Minibinder design against an archaeal PIN domain-containing protein

Target sequence: MPAVDTEALFAFNPKDSKHEQVIELLKRQSDVIAPDTALLEFQIVVRNRRRKATEVRKAMLALREALARYEVKEASTLTSSVLVHQCELEEEYELSYFDSLVAASALALDQKIISDDEAFDRIPDLERVPLSKS

Starting binder, 87 residues: QSPEVERRRRELAAVIREYRQRGGSPDINRRLHEALARLYLAIAAAVDDPEARRVAERRARFADAVPPEAVEANFRRLARKYGLPVD

Predicted structure:
């Protein structure tokens, strides 16, 4: 049940520079999960780039189609316990708000995250699987 | 292997088997979380490394963050990390 971060969600778009890397990784990983915390950040990022709700809606529909195509399931991890855990991770490891939130989701699943963000390596009980081969 | 770790491992494995057979319920879900937390606490008591102990203690405090359907996957990861059987 490895969790994708927000960057990995963007890579499901064929136009994304990491698209082939994420698709190749999905061949090696089983039961990949999109946590609701990463889905939330995805929309926030899209909303900051686009001004109209109709354009944000189009991006969310495209993501939903991609998750179905690649058989990536969604998980509801946004609980009060995950939010408390997020606060401890943010403080202890000096992570950003959303990095700590997505990390808390991944830790609630099987303690594995698919990301090129090396900030996740600060968390001793979280395994990071990079999108890039190196 | 610590006798307490082995006892808590068996208890968690038994609740996981019950979950597979009967599915989730408030009672089974609570027992999954309690058994997972007790296993992490037993591991914390058994490890010598202060960092590993602190991490295991934190995992015990947040065991209820693990959705019931993810407890078995969490347990298998934990078992691999600490060299525990998964049966």
């Amino acid at each position: 049940m490895p969790a994708v971060d927000t960057e990995a969600l963007f890579a499901f778009n064929p136009k994304d520079s990491k698209h082939e890397q994420v698709i190749e990784l999905l061949k090696r990983q089983s039961d990949v999960i999109a946590p609701d915390t990463a889905l939330l950040e995805f929309q926030i990022v899209v909303r900051n780039r686009r001004r109209k709700a109709t354009e944000v809606r189009k991006a969310m529909l495209a993501l939903r189609e991609a998750l179905a195509r690649y058989e990536v399931k969604e998980a509801s991890t946004l609980t009060s316990s995950v939010l408390v855990h997020q606060c401890e991770l943010e403080e202890e490891y000096e992570l950003s708000y959303f990095d700590s939130l997505v990390a808390a989701s991944a830790l609630a699943l099987d303690q594995k995250i698919i990301s090129d963000d090396e900030a996740f390596d600060r968390i001793p009980d979280l395994e990071r699987v990079p999108l890039s081969k190196s | 292997q610590s006798p307490e770790v082995e006892r808590r491992r068996r208890e968690l494995a038994a609740v996981i088997r019950e979950y597979r057979q009967r599915g989730g319920s408030p009672d089974i879900n609570r027992r999954l979380h309690e058994a997972l937390a007790r296993l992490y606490l037993a591991i914390a008591a058994a490890v010598d490394d202060p960092e590993a102990r602190r991490v295991a203690e934190r995992r015990a405090r947040f065991a209820d963050a693990v959705p019931p359907e993810a407890v078995e996957a969490n347990f298998r990861r934990l078992a691999r990390k600490y060299g525990l059987p998964v049966d």

The site on the PIN domain-containing protein ran from a helical face bearing Ser81, His85, Glu88 and Glu92 to loops holding Leu109 to Gln111, Pro124 and Asp125. The starting binder met it mainly with its third and fourth helices. All structures and outcomes here are computed predictions, not lab measurements. Each variant was made from, and compared with, the working design, meaning the best binder up to that point.

The predicted effect of glutamate in place of Arg80, in the binder's fourth helix, was a large improvement in binding. Neither side chain made steady contact with the target, so the effect was presumably indirect. The binder's Arg58 gave up target Glu92 and Tyr93 for a hydrogen bond to target His85. Binder Asn74 gained a hydrogen bond to the target's Leu107 backbone, and binder Arg77 packed against target Asp110. This variant became the working design.

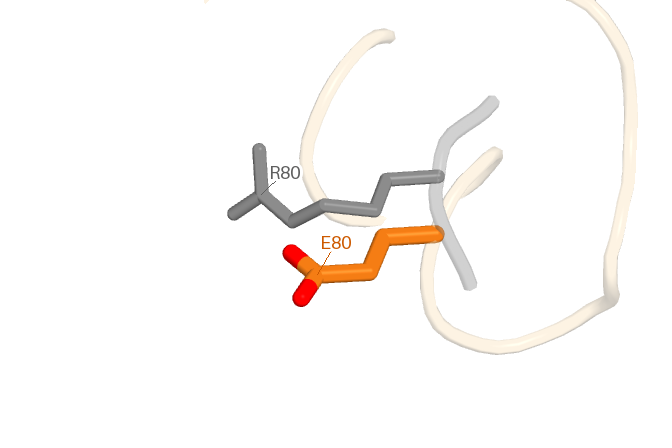
Glutamate in place of Arg80, with the old side chain gray and the new one orange; target residues, blue in these close-ups, are too distant to appear here. Throughout, dashed lines are the polar contacts of just the one model drawn; some don't hold up in repeat predictions, and the text doesn't count them.

The variant with leucine in place of Ala56, in the third helix, was predicted to bind much less strongly. Neither residue held a target contact, but binder Arg58 left target His85 and returned to Glu92 and Tyr93, and binder Asn74 lost its bond to target Leu107. The larger side chain may have disturbed the binder's own packing. Ala56 stayed.

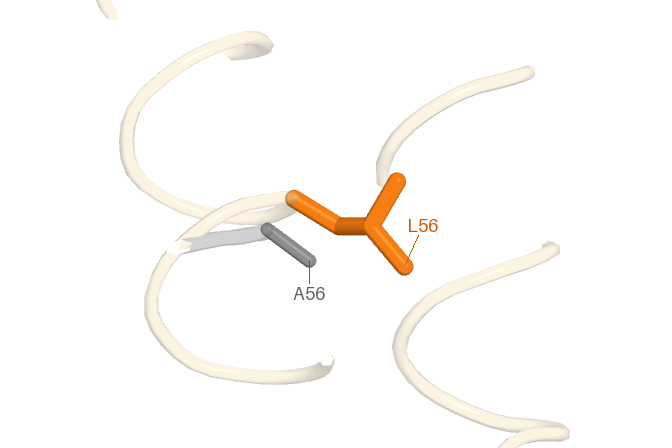
Leucine in place of Ala56, with no target residue near enough to draw.

Glutamate was tried in place of Leu41, in the second helix, and modelled binding dropped. Neither residue engaged the target and no other contacts changed, so the interface offered no explanation. Leu41 was kept.

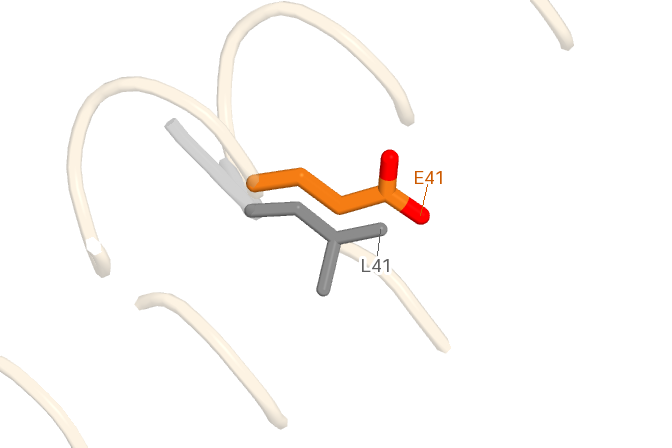
Glutamate in place of Leu41, with no target residue within drawing range.

With glutamate in place of Lys81, in the fourth helix, the binder was expected to bind less tightly. Lysine had hydrogen-bonded to the backbone of target Pro124, whereas glutamate only grazed target Gln111 and Asp125. A carboxylate cannot donate that bond and may have been repelled by the aspartate. Lys81 remained.

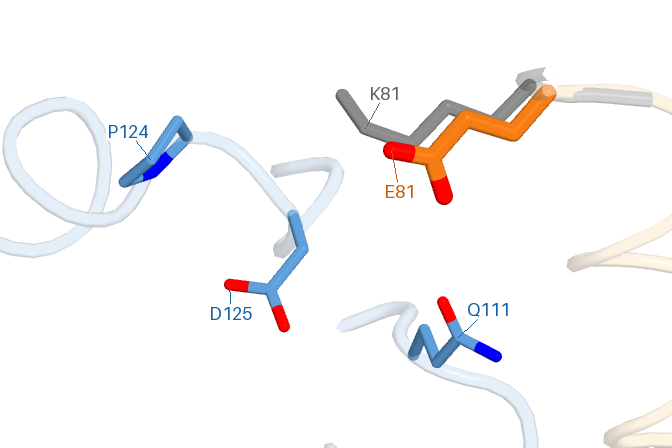
Glutamate in place of Lys81, beside target Gln111, Pro124 and Asp125.

Glutamate in place of Asn74, in the fourth helix, was computed to be strongly negative for binding. Asparagine had hydrogen-bonded to target Gln111 and to the backbones of Leu107 and Leu109. The variant could not be placed reliably on the target, which suggested that this network needed a short, neutral amide able to both donate and accept hydrogen bonds. Asn74 stayed.

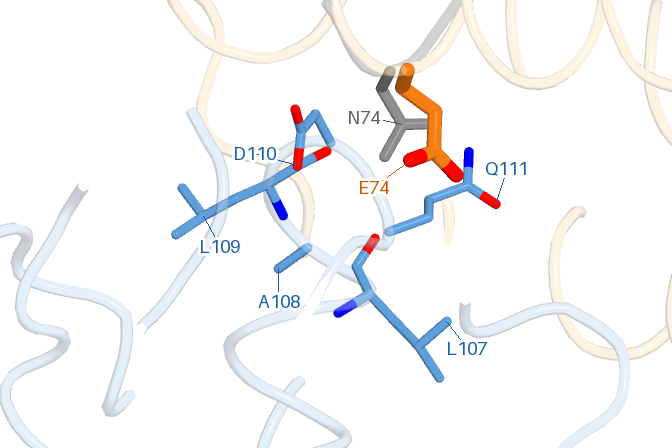
Glutamate in place of Asn74, overlaid on the earlier design's pose, with target Leu107 through Gln111.

The predicted effect of methionine in place of Ala65, in the third helix, was a large reduction in binding. Alanine had rested on target Ser81, and methionine also reached Val82, His85, Leu107 and Ala108. Yet binder Arg58 traded its hydrogen bond to target His85 for one to Tyr93, so the added bulk probably crowded a snug site. Ala65 was kept.

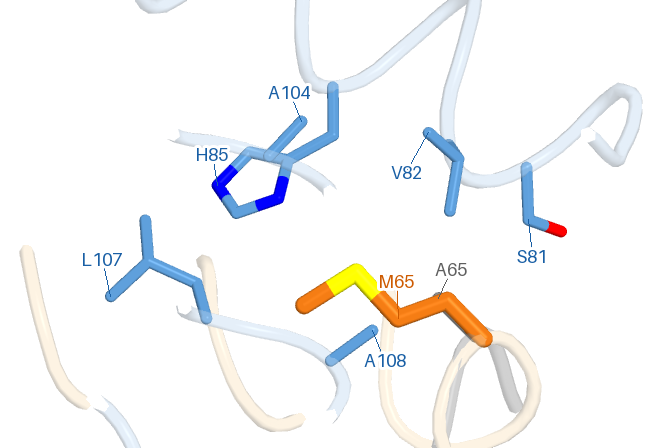
Methionine in place of Ala65, among target Ser81, Val82, His85, Ala104, Leu107 and Ala108.

The variant with arginine in place of Phe62, in the third helix, was predicted to bind far less strongly. The ring had lain against target Val84, His85 and Glu88. Arginine still touched the first two and formed a salt bridge with Glu88, but a flexible, charged chain was apparently a poor substitute for a broad nonpolar face. Phe62 remained.

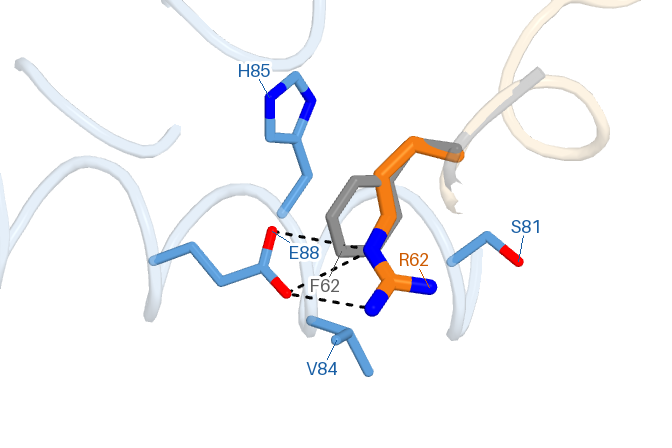
Arginine in place of Phe62, against target Ser81, Val84, His85 and Glu88.

Histidine in place of Arg77 and methionine in place of Leu78 were tried together in the fourth helix, and modelled binding fell. Arginine had formed salt bridges with target Asp110 and Glu127 and a hydrogen bond to the Asp110 backbone, while histidine only packed against target Gln111. Methionine, like leucine, merely brushed Gln111, and binder Tyr40 lost its hydrogen bond to that residue. The missing salt bridges were a plausible cause, though the mutations were not separated. Neither was kept.

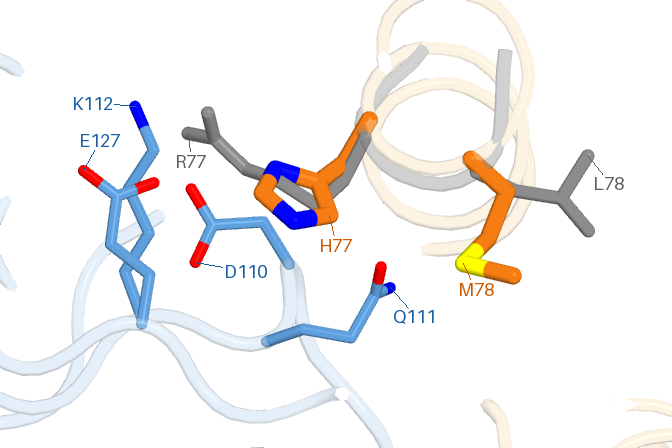
Histidine in place of Arg77 and methionine in place of Leu78, near target Asp110, Gln111, Lys112 and Glu127.

With asparagine in place of Val55, in the third helix, the binder was expected to bind much less tightly. Both residues packed against target Asp125, but binder Asn74 lost a hydrogen bond to target Gln111, and binder Arg58 again paired with target Glu92. A nonpolar side chain may have seated the helix better, although the local contacts did not show why. Val55 stayed.

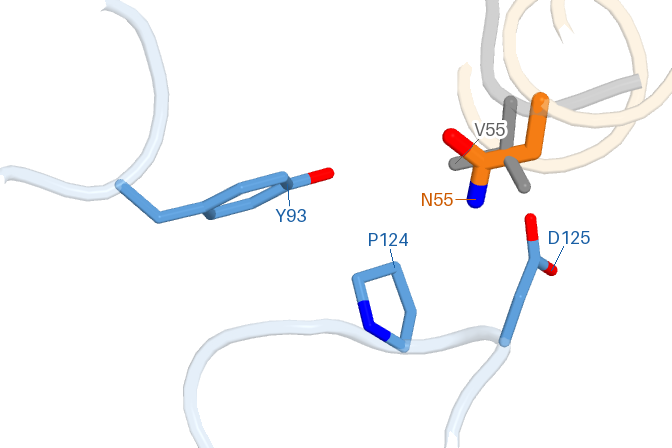
Asparagine in place of Val55, near target Tyr93, Pro124 and Asp125.

Tryptophan in place of Arg59, in the third helix, was computed to be negative for binding. Arginine had made a salt bridge with target Asp125 and a hydrogen bond to the Leu107 backbone. Tryptophan packed against target His85, Leu107 and Gln111 and hydrogen-bonded to Asp125, which apparently did not make up for the lost charge and backbone bond. Arg59 was retained.

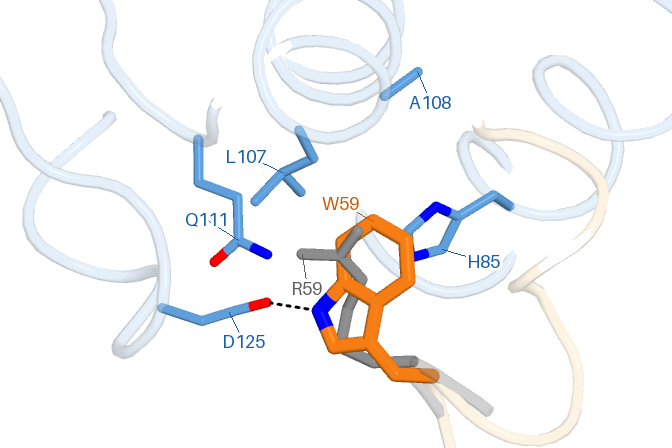
Tryptophan in place of Arg59, among target His85, Leu107, Ala108, Gln111 and Asp125.

The predicted effect of arginine in place of Asn74, together with asparagine in place of Arg77, was a large reduction in binding. No dependable binding pose emerged. The original pair had tied the fourth helix to the target's stretch from Leu107 to Gln111 and to Glu127. The result fitted a need for asparagine at binder position 74, but either mutation could have contributed. Both were discarded.

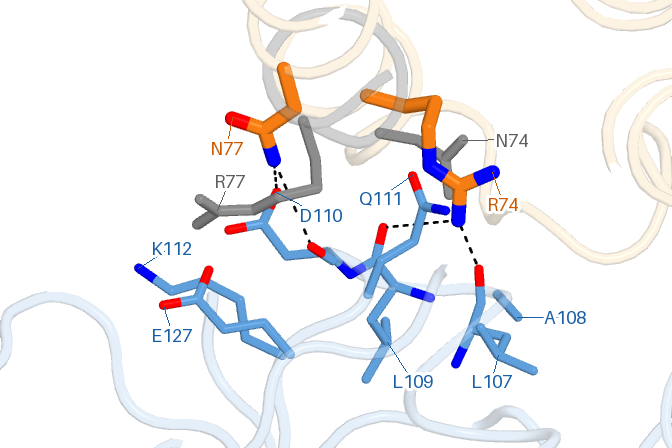
Arginine in place of Asn74 and asparagine in place of Arg77, with target Leu107 through Lys112 and Glu127.

The variant with phenylalanine in place of Leu78 was predicted to bind less strongly. Leucine had only skimmed target Gln111, and the variant gained a backbone hydrogen bond there. However, binder Tyr40 lost its bond to Gln111, and binder Arg59 lost its hold on target Leu107. Similar losses had accompanied methionine here, hinting that leucine helped position its neighbors. Leu78 stayed.

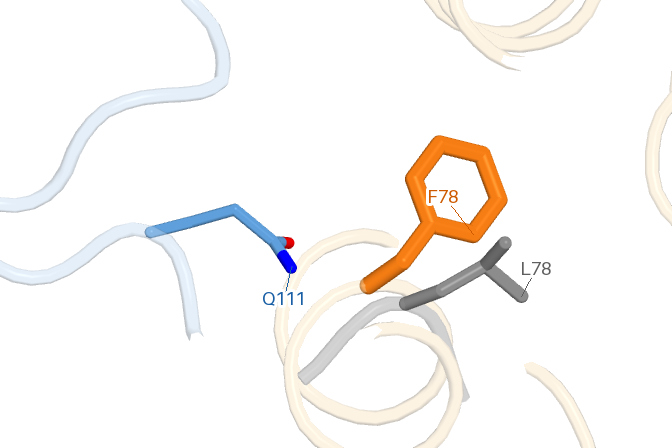
Phenylalanine in place of Leu78, next to target Gln111.

Glutamate in place of Ala52, in the third helix, was tried with leucine in place of Pro67, in the following loop, and modelled binding rose. Position 52 had no steady target contact either way. Proline had rested on target Ala108, whereas leucine packed against target Thr77 and Leu109 and formed a backbone-to-backbone hydrogen bond with Ala108. Leucine has the backbone NH that proline lacks, making it the likelier contributor, though neither mutation was tested alone. A few contacts disappeared, including binder Asn74's bond to target Leu107. Both mutations entered the working design.

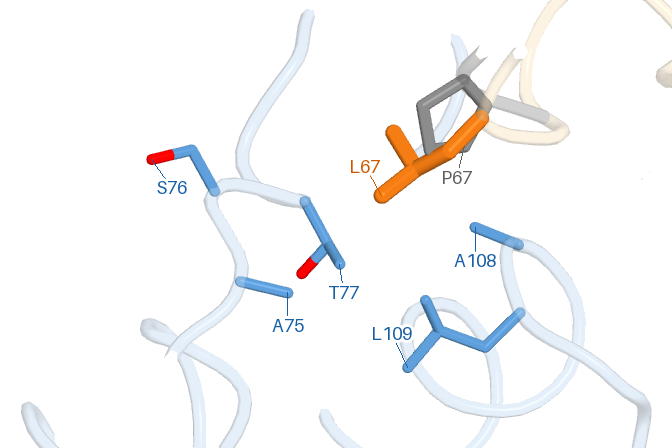
Leucine in place of Pro67, beside target Ala75, Ser76, Thr77, Ala108 and Leu109.

With histidine in place of Tyr40, in the second helix, and methionine in place of Arg59, the binder was expected to bind far less tightly. Histidine lost tyrosine's hydrogen bond to target Gln111, and methionine kept neither the salt bridge to target Asp125 nor the bond to the Leu107 backbone. The pose shifted, and binder Arg58 let go of target His85 and Asp125. Losing polar anchors probably mattered, but each mutation's share was unclear. Neither was adopted.

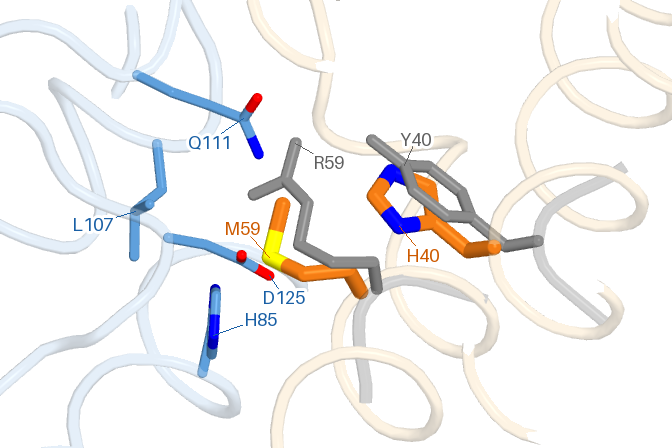
Methionine in place of Arg59 and histidine in place of Tyr40, with target His85, Leu107, Gln111 and Asp125.

Alanine in place of the loop residue Val66, combined with asparagine in place of Arg77, was computed to be strongly negative for binding. Valine and alanine both made only glancing contact around target Ala108. Asparagine kept the hydrogen bond to the target's Asp110 backbone but lost the Glu127 salt bridge and the packing against Gln111, while binder Arg58 left target His85. This again suggested a need for arginine's reach and charge, without isolating it. Both original residues stayed.

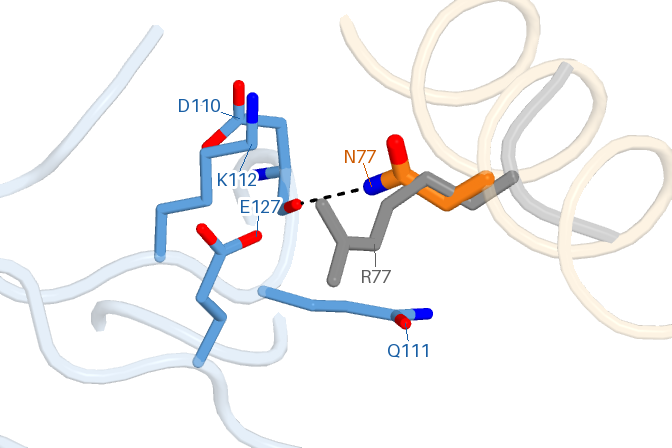
Asparagine in place of Arg77, near target Asp110, Gln111, Lys112 and Glu127.

The predicted effect of glutamine in place of Arg61, in the third helix, was a large reduction in binding. Arginine had formed a salt bridge with target Glu88, which neutral glutamine hardly reached. Binder Arg58 also left target His85 and Asp125 for Glu92, so the bridge may have helped hold the helix in position. Arg61 was kept.

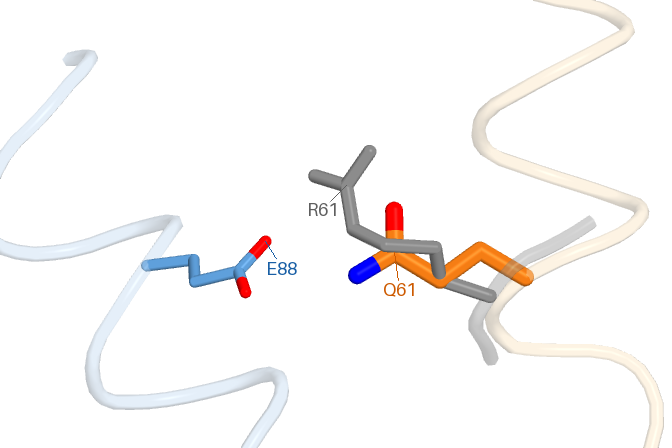
Glutamine in place of Arg61, opposite target Glu88.

The best design overall carried glutamate in place of Arg80, glutamate in place of Ala52 and leucine in place of Pro67. It was predicted to bind far better than the starting binder, with a confidently modelled interface.

Final binder: QSPEVERRRRELAAVIREYRQRGGSPDINRRLHEALARLYLAIAAAVDDPEERRVAERRARFADAVLPEAVEANFRRLAEKYGLPVD

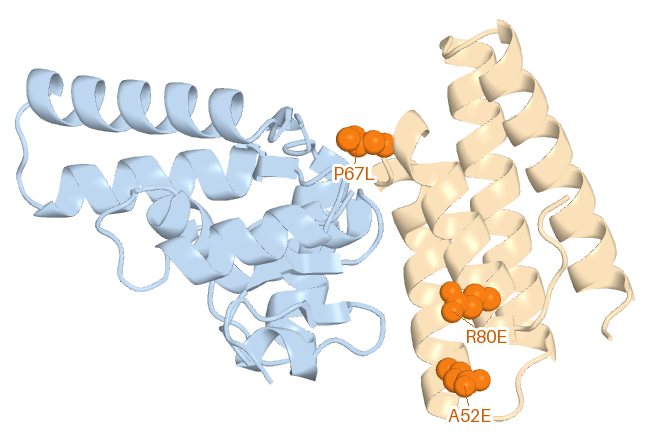
The final complex, with the target pale blue, the binder pale orange and the side chains that differ from the start as orange spheres.

For this target, the predictions favored positive side chains facing the acidic residues: binder Arg61 at target Glu88, Arg58 and Arg59 at Asp125 and, on evidence from paired mutations only, Arg77 at Glu127. Around the target's stretch from Leu107 to Gln111, they favored hydrogen bonds from binder Asn74, Arg59, the Leu67 backbone and probably Tyr40. The preferred nonpolar residues were an aromatic ring at binder position 62, valine at 55, small alanines at 56 and 65, and leucines at 41, 78 and probably 67. Glutamate was favored at binder position 80 but disfavored at 41, 74 and 81. The changes to avoid were removing the arginines' charge, replacing Asn74 and adding bulk merely to gain contacts. Binder Arg58 moving from target His85 toward Glu92 or Tyr93 was a recurring sign of weaker predicted binding.